Side-chain swaps in a nanobody designed against a Clostridioides HTH protein

The target was an HTH domain-containing protein from unclassified Clostridioides.

Target sequence: MKKYYSEDVIKLLIKNINIEKMTNNSIVFTKEFKLHAVRENLEKGRFPKDIFLEAGIDLKIIGFDKPKDCLRRWRKIYLKQGEASLVSKSSRELNLKKKTNIKDELKRAKARIKYLEMENNFLKKIDALERTVIK

Starting nanobody, numbered sequentially rather than by an antibody scheme: QVQLQESGGGLVQAGGSLRLSCAASGSTSSILAMGWYRQAPGKQRELVAVIKDDWTFYADSVKGRFTISRDNAKNTVYLQMDSLRPEDTAVYYCNAVLRTNPSIDYWGQGTQVTVSS

Computed backbone of the complex, before any changes:
């Protein structure tokens, strides 16, 4: 869904430490917030909407589905490429530095992914129920 | 806490230019964003421009005419105002928001900009 952000909304949201920048049509969240949100969702089982609300982000402004959509995208990136991948264009350099011990890292990552996928399936069920009740 | 001191205001003819400066002191390492607002007589204070790290934002009424910039070494933010119009006449306020408590706005004393036709 395409959003237009008025100057009043931009004035309000630029004060949020978790927002890196905005235009009238986009919001870019900080790397720190994206990592925080992914970890809270995957490791602690917190709902995407609660993570955003506790970060001071008004869901009426960004859209009630935005937290779920962001977390879906960020989890996918994080699980494939690690936490450095949430840092925009510089992630290639970080990936090159991690070539050592790749076999061990791959084994641990596969085990972690399997565990997190079970948690993710549970969270999807709860999130779907919340959207039905809210809407 | 931060303290903000504006300078550079004055009287200028329409079509002219002015450069405002805002020097920040105090807890400047905690600054999240800085910007310029303006208030004309009988009107509400309105956003003019904001700078946050390398990102800038401009109100539609000033896009293409005003430029905000920052000198990190001096903790100073500038507003270059070109192609000034009588409707730009206002008191211009420097604003800062801190990471430690973003809900609190810090303001300078304001500097008068008057654009004569």
């Amino acid at each position: 869904m395409k959003k237009y952000y008025s100057e009043d909304v931009i004035k309000l949201l630029i004060k949020n430490i978790n927002i890196e920048k905005m235009t009238n049509n986009s919001i870019v969240f900080t790397k720190e917030f994206k990592l925080h949100a992914v970890r809270e969702n995957l490791e602690k089982g917190r709902f995407p909407k609660d993570i955003f609300l506790e970060a001071g982000i008004d869901l009426k402004i960004i859209g009630f589905d935005k937290p779920k959509d962001c977390l879906r995208r960020w989890r996918k990136i994080y699980l494939k490429q690690g936490e450095a991948s949430l840092v925009s264009k510089s992630s290639r350099e970080l990936n090159l530095k991690k070539k050592t011990n790749i076999k061990d890292e791959l084994k641990r990552a596969k085990a972690r992914i399997k565990y997190l996928e079970m948690e993710n399936n549970f969270l999807k069920k709860i999130d779907a129920l919340e959207r039905t009740v809210i809407k | 806490q931060v303290q903000l001191q504006e300078s550079g205001g004055g009287l200028v003819q329409a079509g002219g230019s002015l450069r405002l400066s805002c020097a920040a002191s105090g807890s400047t390492s905690s600054i999240l964003a800085m910007g310029w607002y303006r208030q004309a007589p009988g009107k509400q204070r309105e956003l003019v421009a904001v700078i946050k790290d390398d990102w800038t934002f401009y109100a539609d009424s000033v896009k293409g005419r005003f430029t905000i910039s920052r000198d990190n070494a001096k903790n100073t933010v500038y507003l270059q105002m070109d192609s000034l119009r009588p409707e730009d006449t206002a008191v211009y306020y420097c604003n800062a928001v801190l990471r430690t408590n973003p809900s609190i706005d810090y303001w300078g004393q304001g500097t008068q900009v008057t654009v004569s036709s």

Every structure here was predicted, and every binding outcome was inferred from those models rather than measured.

The first round made the swap L32M in the binder's CDR1, where leucine rested against target K15 and I17. Predicted binding improved, and the variant became the working design. Methionine kept both partners, while binder K52 and W55 reached target L13, binder F57 met target Y5, and W55 left target I14. The more flexible side chain may have let its neighbours settle differently.

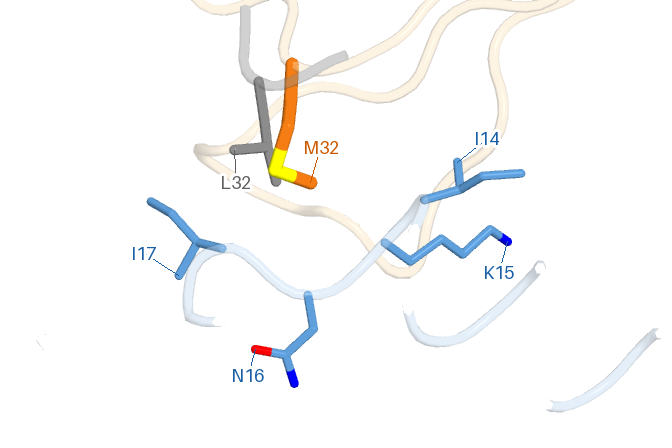
The L32M swap, with the old side chain in gray, the new one in orange and target I14, K15, N16 and I17 in blue. These views use one predicted model apiece and draw its polar contacts as dashes; the discussion ignores those that don't recur across predictions.

Round two tried S103P in CDR3, at a serine that only grazed target K15. The variant came out ahead in the prediction and was kept. Proline packed against K15 and the pose shifted, bringing binder framework residues Y37, R45 and L47 to target K11 while the recent contacts with target L13 and Y5 disappeared. The ring probably offered a better surface for the hydrocarbon stem of K15, and may also have stiffened the loop.

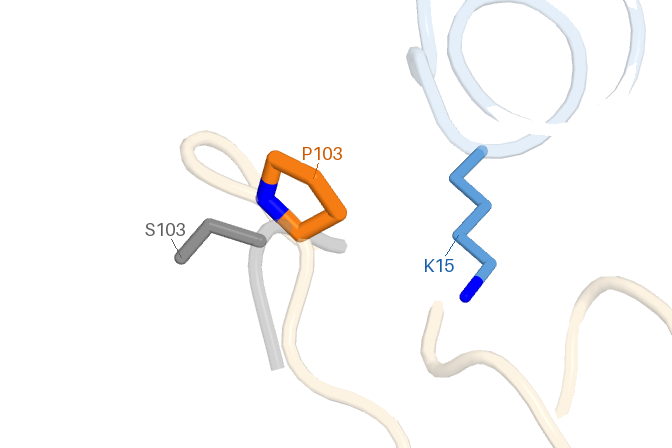
S103P beside target K15, with the old binder laid onto the new pose.

In round three, Y58N replaced a CDR2 tyrosine that had no consistent contact with the target. Predicted binding was essentially unchanged, and Y58 stayed. Asparagine found no partner either, suggesting that this position contributed little to the interface.

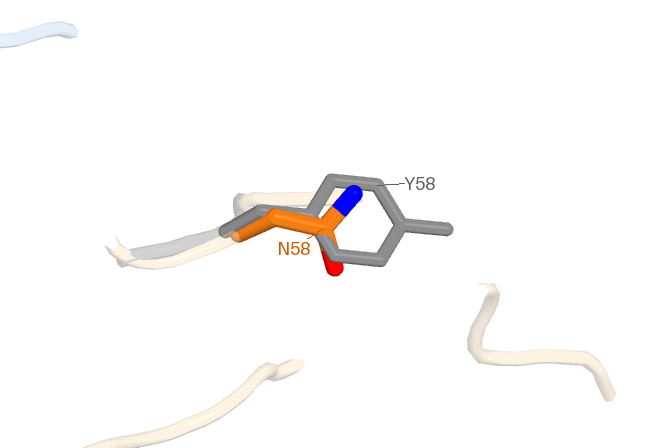
Y58N, with the old binder laid onto the new pose and no target residue near enough to draw.

Round four combined K52W/V97E/T100A. Binder K52 had hydrogen-bonded to the backbone of target I14 and I19 and leaned on target E20, while binder V97 lay against target K15 and binder T100 brushed target I17. The variant underperformed badly in silico and was dropped. It could not be placed on the target with confidence. Tryptophan may have disrupted the backbone bonds, or glutamate may have spoiled a nonpolar contact, but the effects could not be separated.

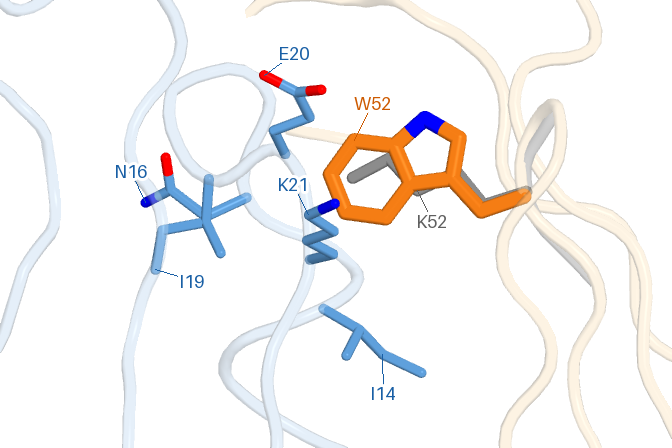
K52W near target I14, N16, I19, E20 and K21, with the variant laid onto the earlier pose.

Round five tested W55V in CDR2. The tryptophan lay across target I14, K21 and M22 and hydrogen-bonded to the M22 backbone. Predicted binding was sharply reduced, so W55 was retained. No reliable pose emerged, plausibly because valine had neither the breadth of the indole ring nor its hydrogen-bond donor.

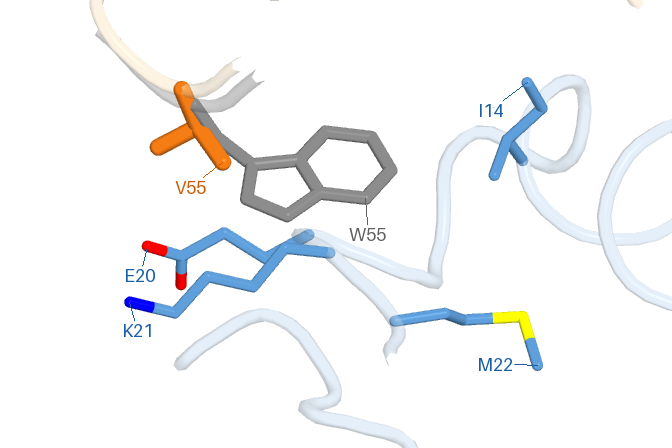
W55V near target I14, E20, K21 and M22, with the variant laid onto the earlier pose.

In round six, P103A exchanged the binder proline that rested on target K15. The variant came out behind the working design in the prediction and was set aside. Alanine scarcely reached K15, and the pose shifted, recovering the contacts with target L13 and Y5 but losing the framework contacts with target K11. This reversal of round two suggested that a small side chain could not support the same arrangement.

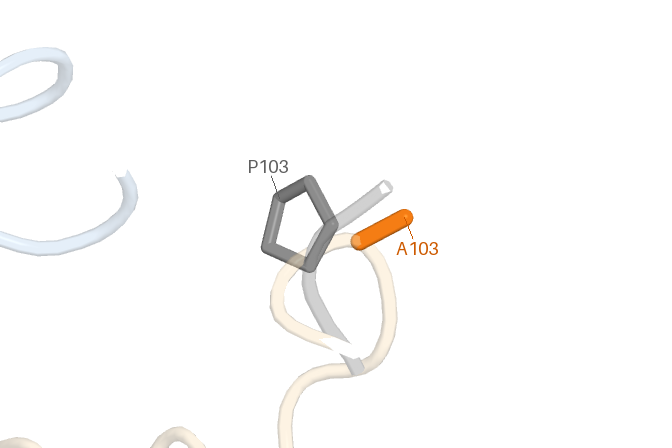
P103A, with the old binder laid onto the new pose and no target residue near enough to draw.

Round seven introduced A33L at a CDR1 alanine with no regular target partner. It outperformed the working design in silico and was carried forward. Leucine made light contact with target I14, while binder K52 lost its bond to the I14 backbone and binder R99 eased off target I17. Extra nonpolar cover for I14 may have helped, although so faint a contact did not fully explain the gain.

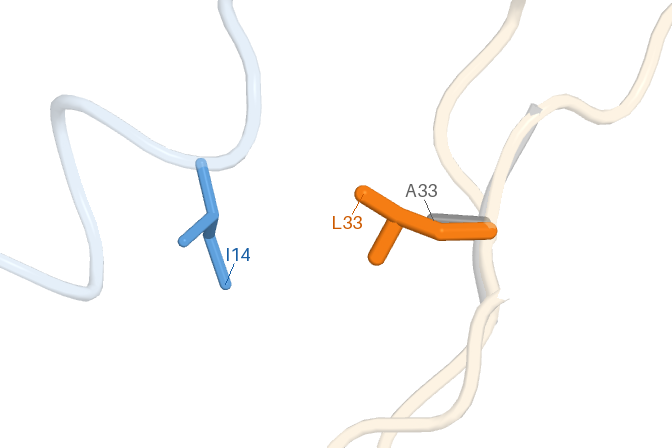
A33L beside target I14.

Round eight made P103S, putting serine back where the binder's proline met target K15. Predicted binding was reduced, and proline stayed. Serine held no lasting contact, and binder Y37 came away from target K11, although binder K52 regained its bond to target I14. Like alanine, serine seemed too small to cover K15.

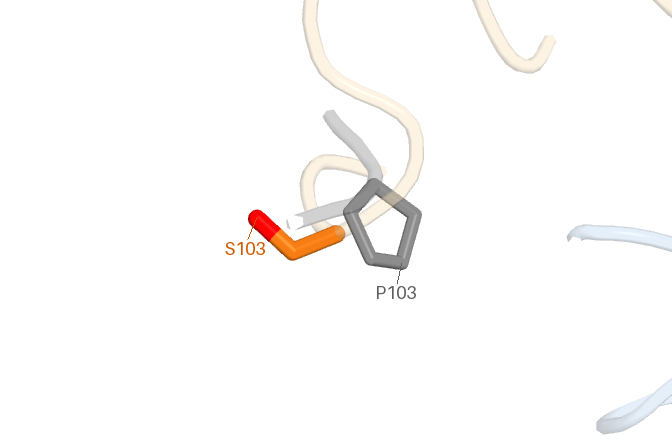
P103S, with the old binder laid onto the new pose and no target residue near enough to draw.

Round nine brought together M32W/W55Y/T100M. Binder M32 had touched target K15 and I17, binder W55 had covered target I14, K21 and M22 and bonded to the M22 backbone, and binder T100 had skimmed target I17. The combination fell far behind in the prediction and was discarded. The model gave it no trustworthy placement. Crowding at position 32 and loss of the indole at 55 were both plausible causes, but no swap could be singled out.

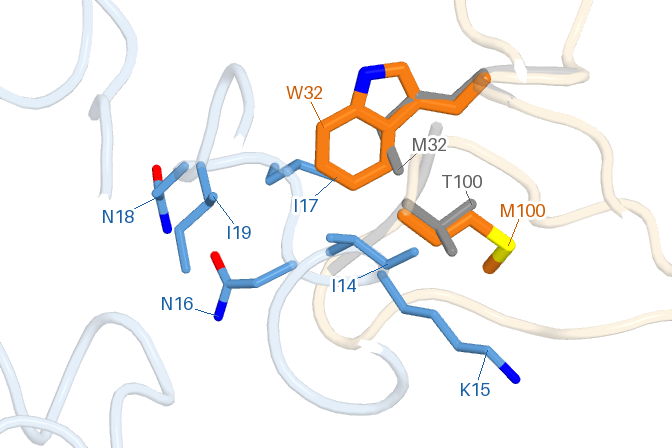
M32W and T100M near target I14 through I19, with the variant laid onto the earlier pose.

In round ten, R99K changed a CDR3 arginine that lightly touched target I17. The two designs were about level in silico, so arginine remained. Lysine packed more fully against I17, but the two long, positively charged side chains appeared largely interchangeable here.

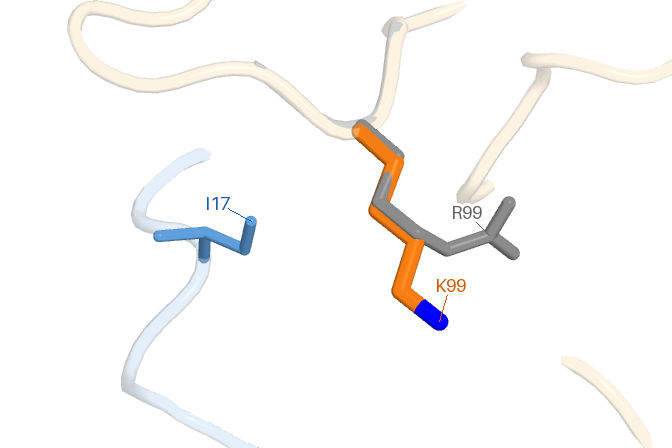
R99K beside target I17.

Round eleven tried N95Y, at a CDR3 asparagine just within reach of target K15. The variant underperformed in silico and was not kept. Tyrosine still only grazed K15. Binder K52 and R99 gained packing on target E20 and I17, respectively, but binder Y37 and L47 lost target K11. The larger ring may have disturbed the framework's fit.

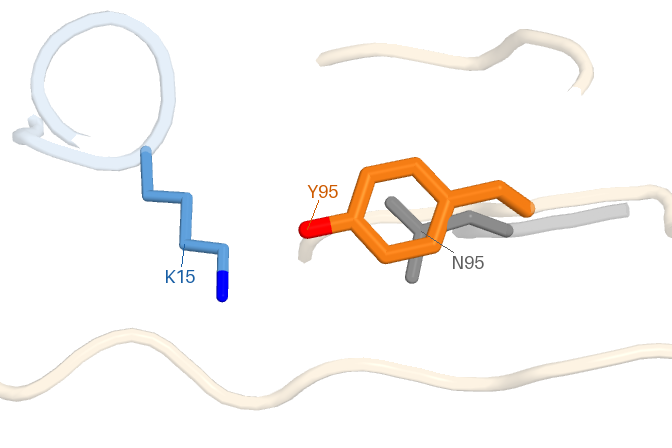
N95Y beside target K15.

Round twelve applied D53G/N101Q/P103Y. Binder D53 had no stable target contact, whereas binder N101 rested on target I17 and binder P103 on target K15. Predicted binding improved, and all three swaps entered the working design. Glycine remained without a partner, and tyrosine took over the packing on K15. Glutamine kept I17, reached target A55, and hydrogen-bonded to target N18 and the backbone of target E54. Its extra length offered a likely explanation, though the gain could be assigned only to the group.

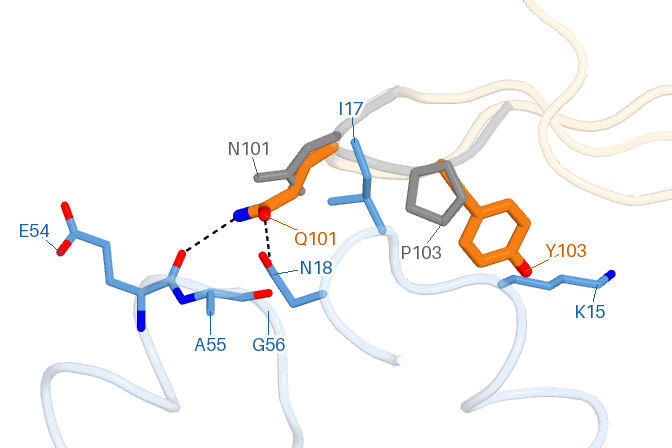
N101Q and P103Y with target K15, I17, N18, E54, A55 and G56.

Round thirteen tested K52N/F57L/T100V. In the working design, K52 bonded to the backbone of target I14 and I19, F57 lay against target E7 and I10, and T100 brushed target I17. Predicted binding dropped steeply, and the swaps were rejected. No convincing complex was obtained. Asparagine may have been too short to reach the backbone, and leucine a poor substitute for the aromatic ring, but neither was tested alone.

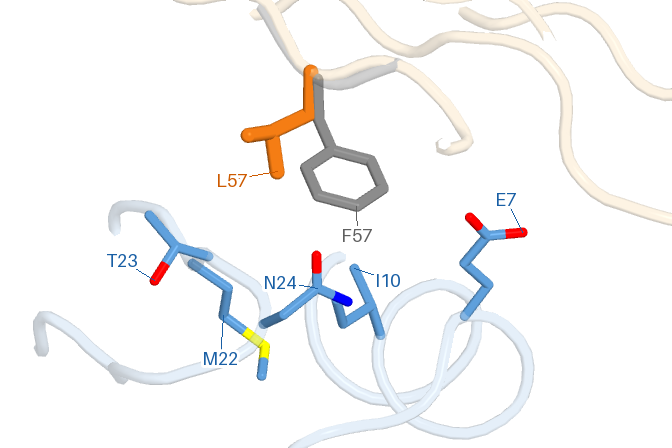
F57L near target E7, I10, M22, T23 and N24, with the variant laid onto the earlier pose.

In round fourteen, D105Y replaced the CDR3 aspartate that formed a salt bridge with target K15. This variant came out far behind in the prediction, and aspartate stayed. Its position on the target was left uncertain. A neutral tyrosine could not supply the charge pairing, and its bulk may have added to the cost.

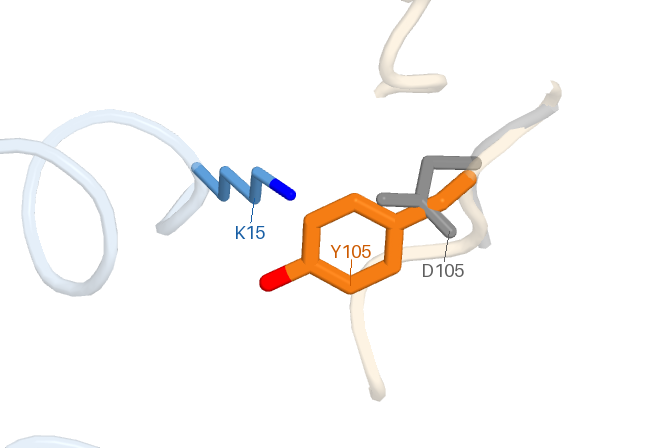
D105Y beside target K15, with the variant laid onto the earlier pose.

Round fifteen made Y103L, where the binder's tyrosine lay against target K15. Leucine underperformed in silico and was not adopted. It still packed on K15, and binder K52 gained a bond to the backbone of target N16, but binder Y37 lost target K11 and binder Q101 lost target A55. Touching K15 was apparently not sufficient, and the flat ring may have better supported the surrounding contacts.

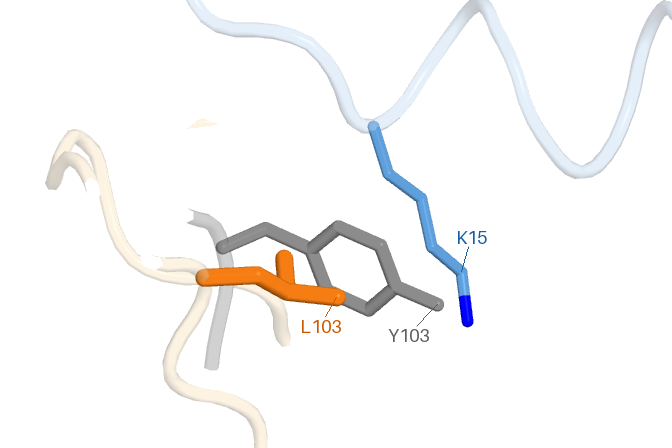
Y103L beside target K15.

Round sixteen tried D105G, again at the binder aspartate paired with target K15. Predicted binding was greatly reduced, and the working design stood. Glycine made no persistent contact, binder Y37 left target K11, and binder Q101 left target E54 and A55, although binder K52 gained a bond to the backbone of target N16. Since both a bulky and a minimal replacement fared so poorly, the missing negative charge was the likeliest shared cause.

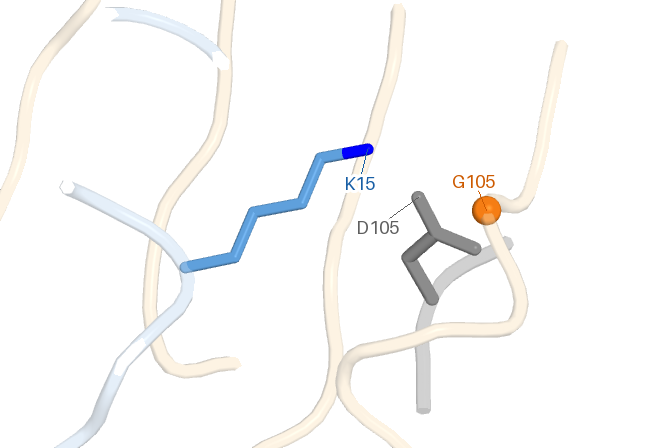
D105G beside target K15.

The best design overall carried L32M/A33L/D53G/N101Q/S103Y. It far outperformed the starting nanobody in silico, and its interface was predicted with confidence.

Final sequence: QVQLQESGGGLVQAGGSLRLSCAASGSTSSIMLMGWYRQAPGKQRELVAVIKGDWTFYADSVKGRFTISRDNAKNTVYLQMDSLRPEDTAVYYCNAVLRTQPYIDYWGQGTQVTVSS

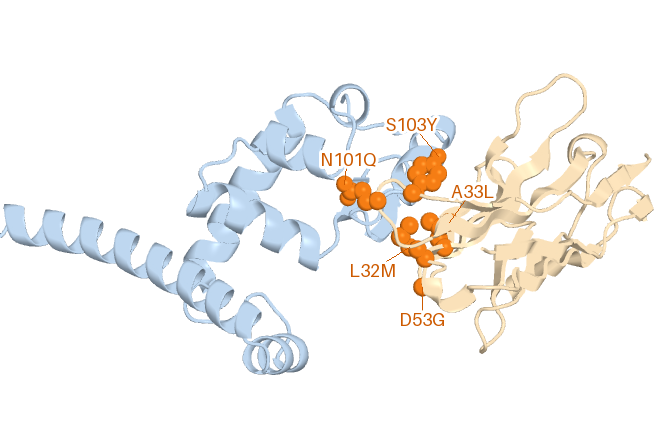
The whole final complex, with the target in pale blue, the binder in pale orange and the side chains that differ from the start as orange spheres.

The predictions favored a binder that surrounded target K15, pairing its charge with an aspartate at binder position 105 and packing against it with M32, V97 and Y103. At 103, proline did better than serine or alanine, and tyrosine better than leucine. They also favored a broad tryptophan at binder position 55 over target I14, K21 and M22, with nonpolar binder L33 and V50 adding cover for I14.

Other preferences rested on contacts and grouped swaps. These included a long hydrogen-bond donor at binder position 52 for the backbone of target I14 and I19, an aromatic ring at 57 against target E7 and I10, and a glutamine at 101 reaching target N18 and E54. Binder Y37, R45 and L47 met target K11, a patch that loosened in several variants with reduced predicted binding. The models argued against removing the charge at binder position 105, shrinking the side chains at 55 or 103, or placing a bulky ring at 95, and they suggested caution in replacing binder K52.